# Fitting a nanobody to a NIPSNAP family protein

The surface covered by this nanobody consists of two helical stretches and an adjoining loop on a NIPSNAP family containing protein from the Terrabacteria group. It mixes leucines, a proline and an alanine with acidic and basic side chains.

Target sequence: MHQLRIYTIKQGEMAAWISEWKSLIAPLRRKFGFEVVGAWTVDEERFIWMLHYDGPKSWEEVDAEYYNSEERKAIDPDPARHIEKSEHFLMREVRA

Starting nanobody: QVQLVESGGGLVQAGGSLRLSCGASGTTSSIHVMGWYRQASGKQRELVASIKRSGSTNYADSVKGRFTISRDNAKNTVYLQMNSLKPEDTAVYYCKALQANIRTWDSYWGQGTQVTVSS

This is the structural model for those sequences.
């Protein structure tokens, strides 16, 4: 299962967001068995990244475990404060 | 790697006080939370108190108002002041640290220190 994430980052906060995402969010996703497929900026405001999970739990179960984890609650201040808007899409692979 | 060393345990009469210390050494950057857990004989290990790098604290209901967690960032040390001790507080007390690195998050445990509260 893959999930695409499209964030609009608050003006002037992209560098701080990337620093916090790289050091805190991405490593914790990996601990819970997600693969961080990649991350990209489109312009000064849009950050796009993709998660993959192929473990024994459902996406919903593992995602809830991530957000309820001691580690996720320990992150302070919350990196999500940099996000103005977010869109998430669970996706099926189309093979060429 | 992080090593945690607890000290300050011992035997104390009910109503007494103890102060536990936990020193962290090694690669201590990016430790986000430190805390104390305890395990009584035949019981599961349970959270007692934790403190985030920001100074925010969390306590088990059974110790609120009696125990105080604090940290000294310059010494990489966390303290647990235990007042008004009861026999039910008898347990091995473990220090825990949560650390983020570029790849993942790791947890580290101390070897434990015995606290025995006699009636």
């Amino acid at each position: 299962m893959h999930q695409l994430r499209i964030y609009t980052i608050k003006q002037g906060e992209m560098a701080a967001w990337i620093s916090e995402w790289k050091s805190l969010i991405a490593p914790l996703r990996r601990k819970f068995g997600f693969e961080v497929v990649g991350a990209w900026t489109v312009d000064e405001e849009r950050f796009i990244w993709m998660l993959h999970y192929d473990g024994p739990k459902s996406w919903e179960e593992v995602d809830a475990e991530y957000y309820n984890s001691e580690e996720r609650k320990a992150i302070d201040p919350d990196p999500a404060r940099h996000i103005e808007k977010s869109e998430h899409f669970l996706m099926r692979e189309v093979r060429a | 790697q992080v090593q945690l060393v607890e000290s300050g345990g011992g035997l104390v009469q009910a109503g007494g006080s103890l102060r536990l210390s936990c020193g962290a050494s090694g690669t201590t950057s990016s430790i986000h939370v430190m805390g104390w857990y305890r395990q009584a004989s035949g019981k599961q290990r349970e959270l007692v108190a934790s403190i985030k790098r920001s100074g925010s604290t969390n306590y088990a209901d059974s110790v609120k108002g009696r125990f105080t967690i604090s940290r000294d960032n310059a010494k990489n040390t966390v303290y647990l002041q235990m007042n008004s001790l009861k026999p039910e507080d008898t347990a091995v007390y473990y220090c825990k640290a949560l650390q983020a690195n570029i790849r993942t998050w790791d947890s580290y445990w101390g070897q434990g220190t015995q606290v025995t509260v006699s009636s």

No experiment backs the structures or outcomes here; all are predictions. Numbering runs sequentially along each chain, not by an antibody scheme. Each variant edits the nanobody's best design so far, called the baseline.

## Variant 1

Problem: Binder Lys52 hydrogen-bonds to the target's Lys73 backbone, and Leu98 lies against target Glu70 and Glu71. Trp105 nestles among target Leu24, Pro27, Leu28, Glu71 and Ile75. What do K52Q, L98R and W105I do?

Solution: The variant is predicted to bind far worse, and no reliable pose emerges. Isoleucine probably cannot fill the tryptophan's space, though all three edits may contribute.

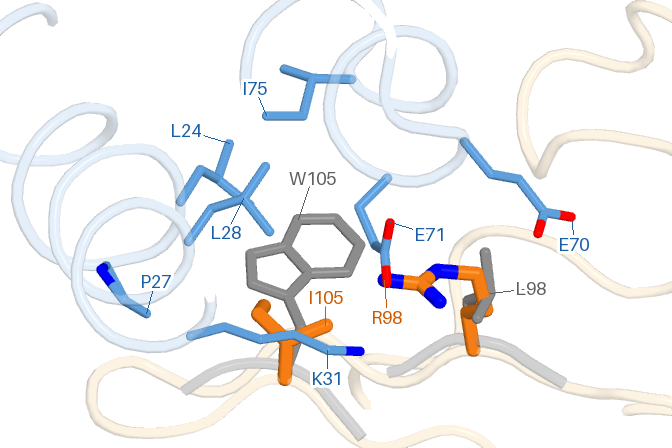
W105I and L98R are overlaid on the earlier pose near target Leu24, Glu70 and Glu71, with old side chains gray, new ones orange and target residues blue. In every panel, a dashed line is a polar contact in that particular model; the text follows the consensus of the predictions, so the two can differ.

## Variant 2

Problem: V33K replaces a CDR1 valine touching target Ala74, while K52I and W105N alter the same lysine and tryptophan. How does this combination fare?

Solution: Predicted affinity falls steeply, leaving the pose uncertain. Polar side chains at two nonpolar contacts are a plausible cause, as is losing the lysine's hydrogen bond.

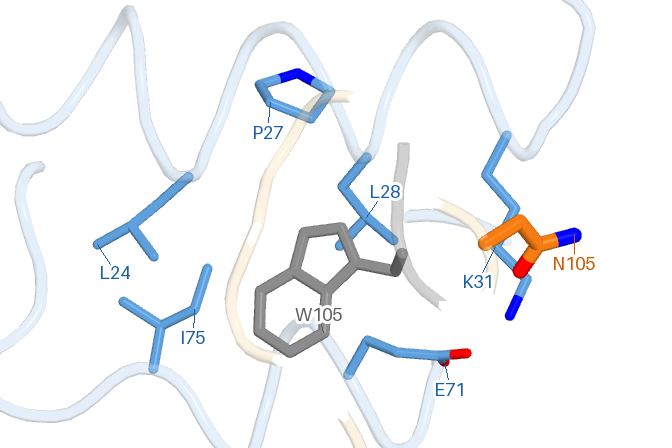
W105N is overlaid on the earlier pose among target Leu24, Pro27, Leu28 and Ile75.

## Variant 3

Problem: In CDR2, Lys52 contacts target Ala74 and Asp76, and Ser54 hydrogen-bonds to Asp76. In CDR3, Ile102 meets target Lys22 and Arg30. What follows from K52R, S54F and I102W?

Solution: This variant scores below the baseline and cannot be placed confidently. All three side chains grow, and phenylalanine lacks the serine's hydroxyl, so crowding or a lost bond may be responsible.

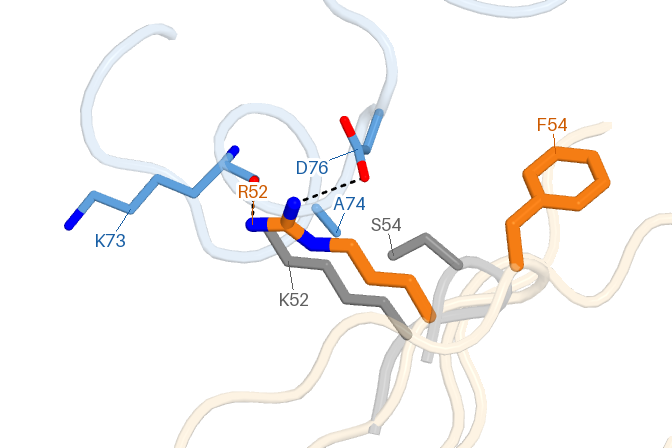
K52R and S54F appear beside target Lys73, Ala74 and Asp76.

## Variant 4

Problem: Binder Val33 touches target Ala74, while Arg103 and Thr104 only graze target Pro27 and nearby residues. What about V33I, R103P and T104I?

Solution: Much weaker binding is predicted, with no dependable pose. The modest original contacts do not explain this, although proline at 103 might distort CDR3.

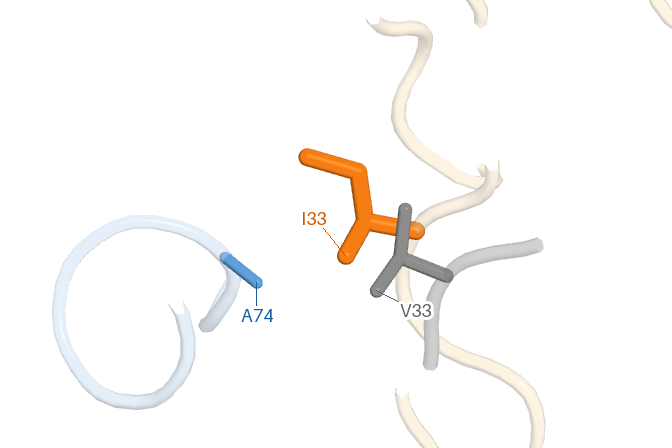
V33I is shown next to target Ala74.

## Variant 5

Problem: In CDR1, His32 rests against target Leu24 and Val33 against Ala74. CDR3's Asn101 skims target Ser23 and Pro27. Do H32I, V33L and N101T help or hurt?

Solution: The variant is predicted to bind far more tightly and becomes the baseline. Ile32 spans target Leu24 and Ala74, Leu33 adds a contact with Glu70, and Thr101 stays peripheral. Fuller nonpolar packing by CDR1 is the likely reason, though no edit is isolated.

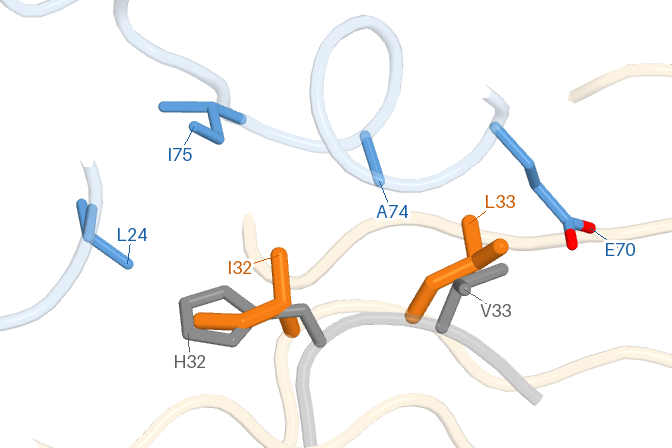
H32I and V33L are drawn with target Leu24, Glu70, Ala74 and Ile75.

## Variant 6

Problem: Binder Leu33 now meets target Glu70 and Ala74. Thr101 brushes target Ser23 and Pro27, and Asp106 brushes Lys31. Where do L33Y, T101Y and D106N lead?

Solution: Predicted affinity falls. Tyr33 keeps target Ala74 but loses Glu70, Tyr101 makes no lasting contact, and Asn106 remains marginal. A rigid ring may fit position 33 less well than leucine.

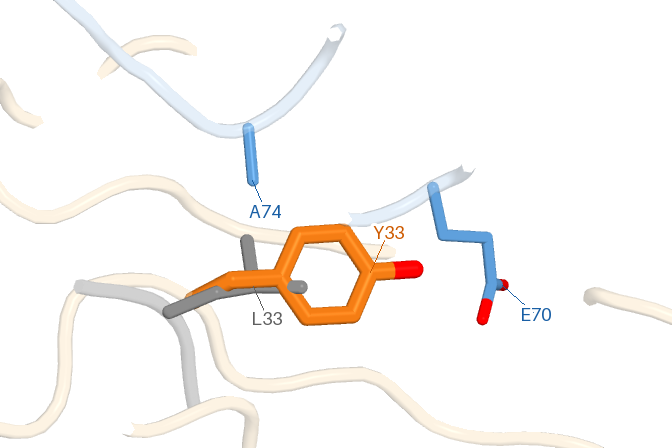
L33Y sits beside target Glu70 and Ala74.

## Variant 7

Problem: Binder Leu33 and Leu98 both touch target Glu70, and Arg103 grazes Pro27. What happens with L33Y, L98I and R103K?

Solution: The variant scores far below the baseline. Tyr33 again loses target Glu70, Ile98 keeps the leucine's partners, and Lys103 has no steady contact. Suspicion of the tyrosine grows, but the contacts hardly explain so large a drop.

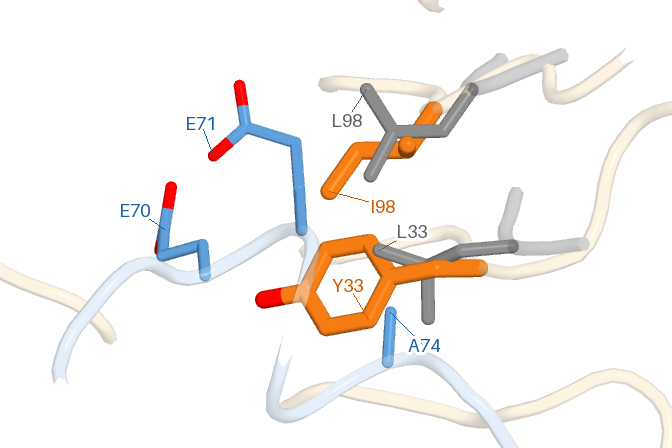
L98I and L33Y are shown with target Glu70, Glu71 and Ala74.

## Variant 8

Problem: In the baseline's CDR3, Ile102 leans on target Ser23, while Thr101 and Arg103 lightly touch Pro27. What is the effect of T101N, I102P and R103Y?

Solution: Predicted affinity rises, and these edits carry forward. Pro102 trades the Ser23 contact for a backbone hydrogen bond to target Arg30, while Asn101 and Tyr103 touch only lightly. Proline may steady the loop, and dropping the arginine could ease repulsion from target Arg30 and Lys31.

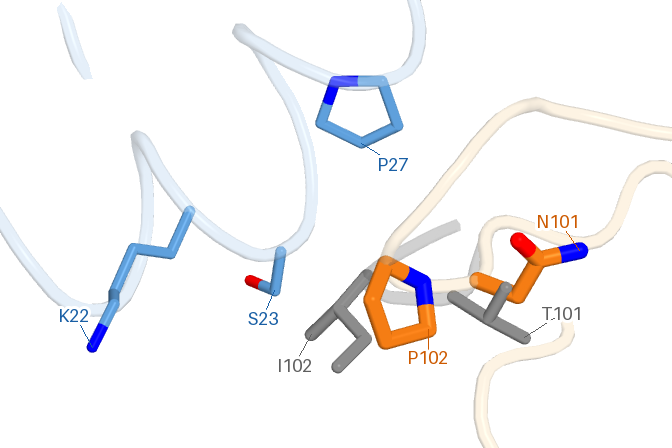
I102P and T101N appear near target Lys22, Ser23 and Pro27.

## Variant 9

Problem: Binder Ser54 hydrogen-bonds to target Asp76, Leu98 covers Glu70 and Glu71, and Tyr103 skims Pro27 and Arg30. How do S54I, L98G and Y103F compare?

Solution: They are expected to hurt badly, and the model finds no convincing pose. Isoleucine cannot replace the serine's hydrogen bond, and glycine probably leaves a gap over the glutamates.

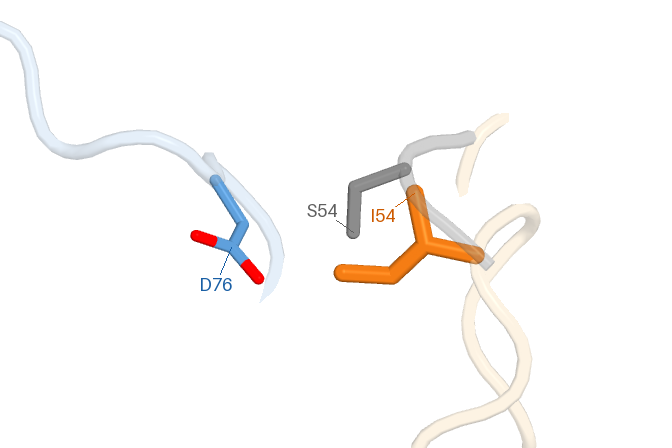
S54I is drawn beside target Asp76.

## Variant 10

Problem: Binder Tyr103 and Thr104 sit lightly by target Pro27. Trp105, besides its packing, hydrogen-bonds to the target's Leu24 backbone. What comes of Y103I, T104A and W105S?

Solution: The variant is predicted to bind much more weakly, without a trustworthy pose. Serine would leave most of the tryptophan's site empty, which is the likeliest cause.

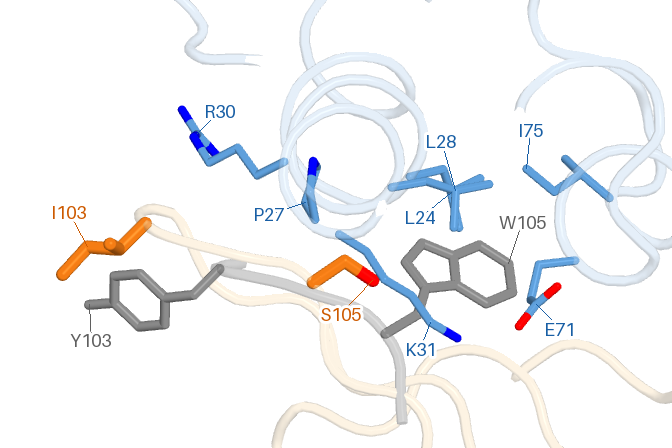
W105S and Y103I are shown with target Leu24, Pro27, Leu28 and Arg30.

## Variant 11

Problem: Binder Lys96 forms a salt bridge with target Glu70, which Leu33 also touches. Ala100 brushes target Ser23 and Leu24. What do L33F, K96P and A100K bring?

Solution: Predicted affinity drops sharply, and the pose is unresolved. Proline removes the charge that pairs with Glu70 and may also disturb the base of CDR3.

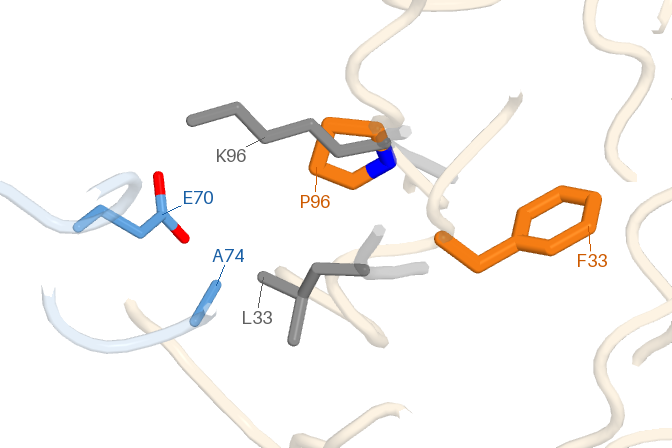
L33F and K96P are overlaid on the earlier pose by target Glu70 and Ala74.

## Variant 12

Problem: Binder Lys52 lies by target Asp76, Pro102 bonds through its backbone to Arg30, and Trp105 reaches Leu28 and Glu71. How does the target receive K52D, P102E and W105D?

Solution: Far worse binding is predicted, with no clear placement. The new Asp52 would face a like charge, and Asp105 would bring charge into a largely nonpolar site; both are probably costly.

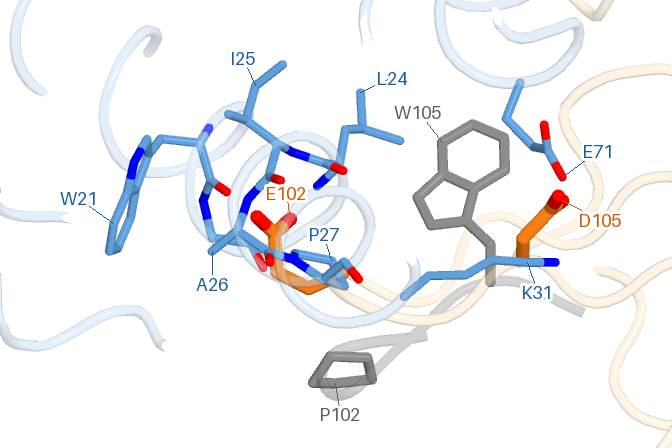
W105D and P102E are overlaid on the earlier pose near target Lys22, Leu24, Pro27 and Glu71.

## Variant 13

Problem: CDR2's Arg53 has no steady target partner. In CDR3, Asn101 grazes target Ser23 and Pro27, and Asp106 grazes Lys31. What changes with R53L, N101T and D106E?

Solution: The variant is predicted to bind better and takes over as the baseline. Leu53 and Glu106 make no stable contact, and Thr101 remains marginal. The backbone hydrogen bond to target Arg30 passes from Pro102 to Tyr103, which also lies against that arginine. The edited residues' own contacts do not explain the gain.

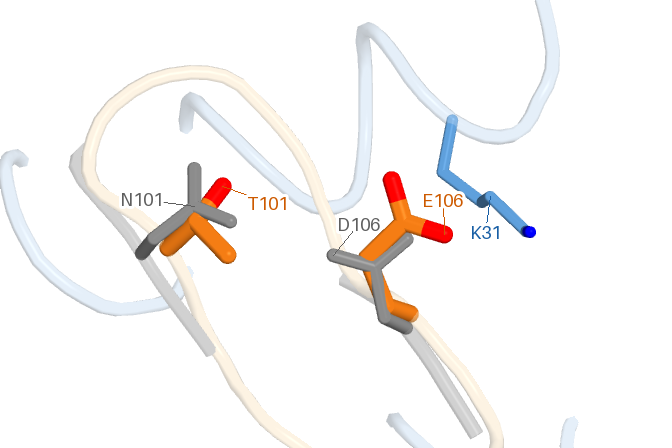
N101T and D106E are drawn with target Lys31.

## Variant 14

Problem: Binder Leu33 contacts target Glu70 and Ala74, Ser54 bonds to Asp76, and Tyr103 engages Arg30. What do L33F, S54W and Y103W make of these sites?

Solution: The variant scores below the baseline. Phe33 keeps both partners, but Trp54 exchanges target Asp76 for Pro77. Trp103 only skims Arg30, whose hydrogen bond returns to Pro102. The weakened hold on Asp76 and Arg30 may account for the decline.

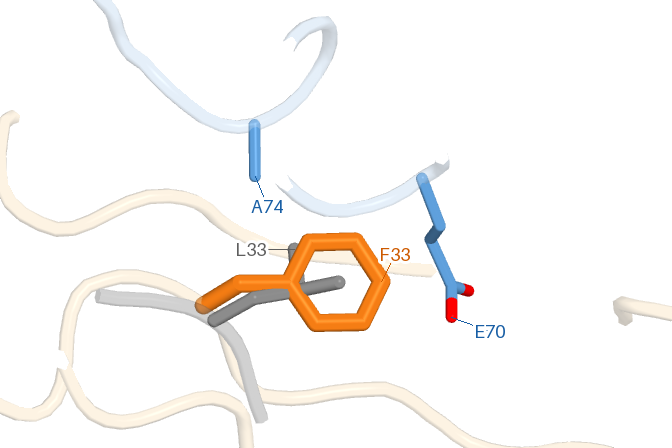
L33F appears beside target Glu70 and Ala74.

## Variant 15

Problem: Binder Ile32 bridges target Leu24 and Ala74, Ser56 brushes Asp76, and Leu98 meets Glu70 and Glu71. What results from I32V, S56N and L98P?

Solution: Predicted affinity falls a long way. Val32 just grazes target Ala74, Asn56 has no steady partner, and Pro98 keeps only Glu71. Lys96 loses its salt bridge, and Lys52 and Ser54 stop packing against target Asp76. Shorter side chains at 32 and 98 seem to loosen the wider interface.

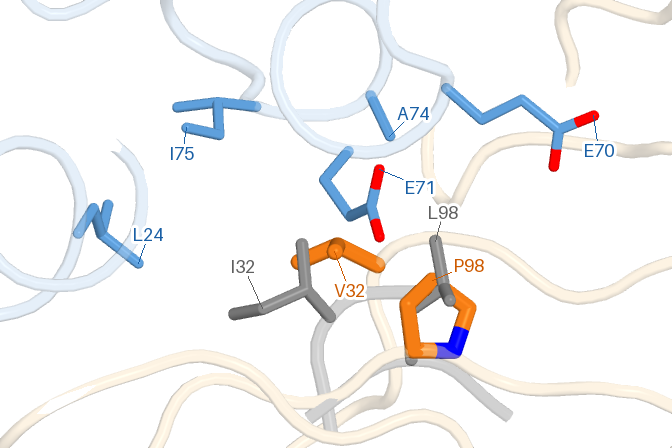
L98P and I32V are shown with target Leu24, Glu70, Glu71 and Ala74.

## Variant 16

Problem: Binder Lys52 and Ser54 hydrogen-bond to the target's Lys73 backbone and Asp76, respectively, and Tyr103 engages Arg30. How do K52S, S54R and Y103H perform?

Solution: The variant is predicted to bind far more weakly. Ser52 hardly reaches the target, and Arg54 meets Pro77 instead of pairing with Asp76. His103 still touches Arg30 without the hydrogen bond, and Trp105 loses its backbone bond to target Lys31. Reach appears to matter as much as charge around Asp76.

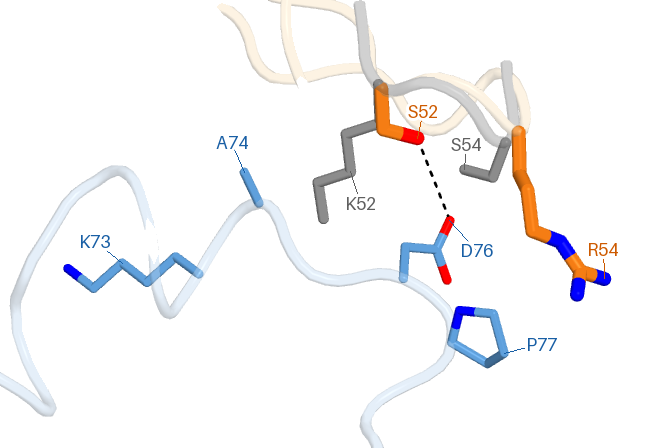
K52S and S54R are drawn near target Lys73, Ala74, Asp76 and Pro77.

## Variant 17

Problem: Binder Lys96 pairs with target Glu70, Thr104 skims Pro27 and Lys31, and Trp105 sits between the helical stretches. What follows K96R, T104M and W105I?

Solution: These edits are expected to hurt greatly, and no credible pose results. Arginine preserves the charge at 96, so the missing tryptophan is the stronger suspect.

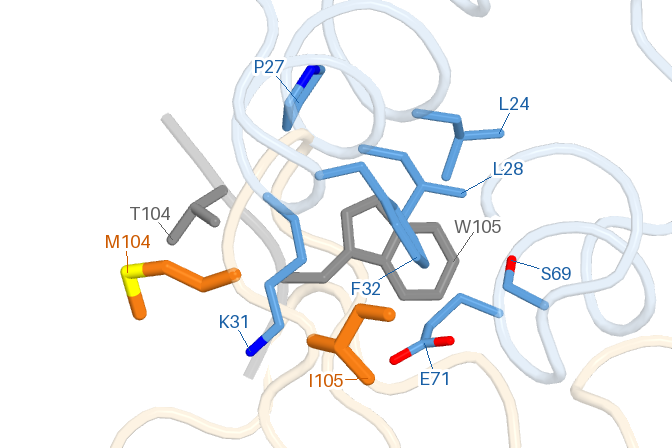
W105I and T104M are overlaid on the earlier pose among target Leu24, Pro27, Leu28 and Lys31.

## Variant 18

Problem: Binder Ile32 touches target Leu24 and Ala74, Ser56 grazes Asp76, and Tyr103 lies along Arg30. Where do I32F, S56K and Y103K leave the design?

Solution: It scores far below the baseline. Phe32 loses target Ala74, and neither lysine makes more than a glancing contact. Ser54 no longer packs against Asp76, though Pro102 regains the bond to Arg30. Poorer fit at 32 and a positive charge beside target Arg30 may both contribute.

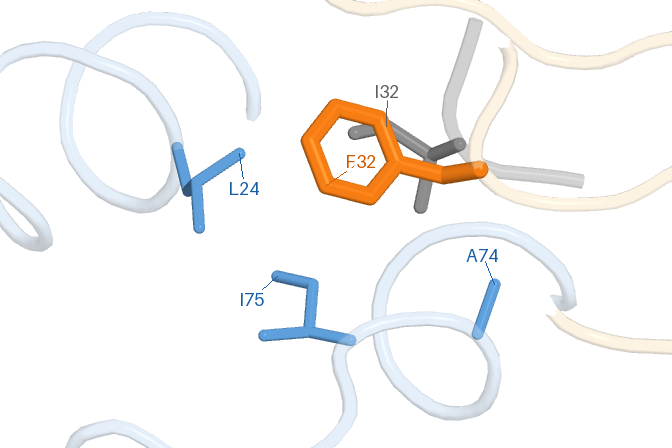
I32F is shown with target Leu24, Ala74 and Ile75.

## The resulting design

Variant 13 is the best overall. It has a confidently modelled interface and is predicted to bind far better than the start. It carries H32I, V33L, R53L, N101T, I102P, R103Y and D106E.

Final nanobody: QVQLVESGGGLVQAGGSLRLSCGASGTTSSIILMGWYRQASGKQRELVASIKLSGSTNYADSVKGRFTISRDNAKNTVYLQMNSLKPEDTAVYYCKALQATPYTWESYWGQGTQVTVSS

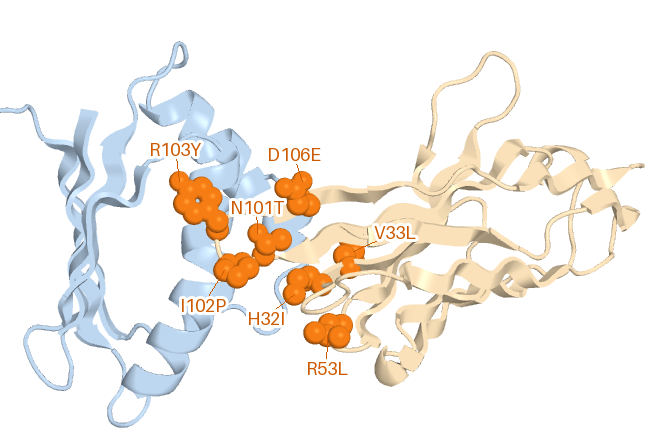
The whole complex shows the target in pale blue, the binder in pale orange and side chains that differ from the start as orange spheres.

## What this target wants

The predictions favor tryptophan at binder position 105, filling the site lined by target Leu24, Pro27, Leu28, Glu71 and Ile75. Every variant replacing it loses a reliable pose, though each carries other edits too. They also favor medium-sized aliphatic side chains at 32, 33 and 98, covering target Leu24, Ala74, Glu70 and Glu71.

Polar partners complete the modelled interface. Lys96 and framework Tyr37 engage target Glu70, Lys52 reaches the Lys73 backbone, and the small Ser54 bonds to Asp76. Tyr103, following Pro102, lies against target Arg30.

The predictions argue against shrinking 52, 98 or 105, enlarging 54, giving up the charge at 96, or placing aromatic rings at 32 and 33. Because edits always come in groups, each preference remains an inference.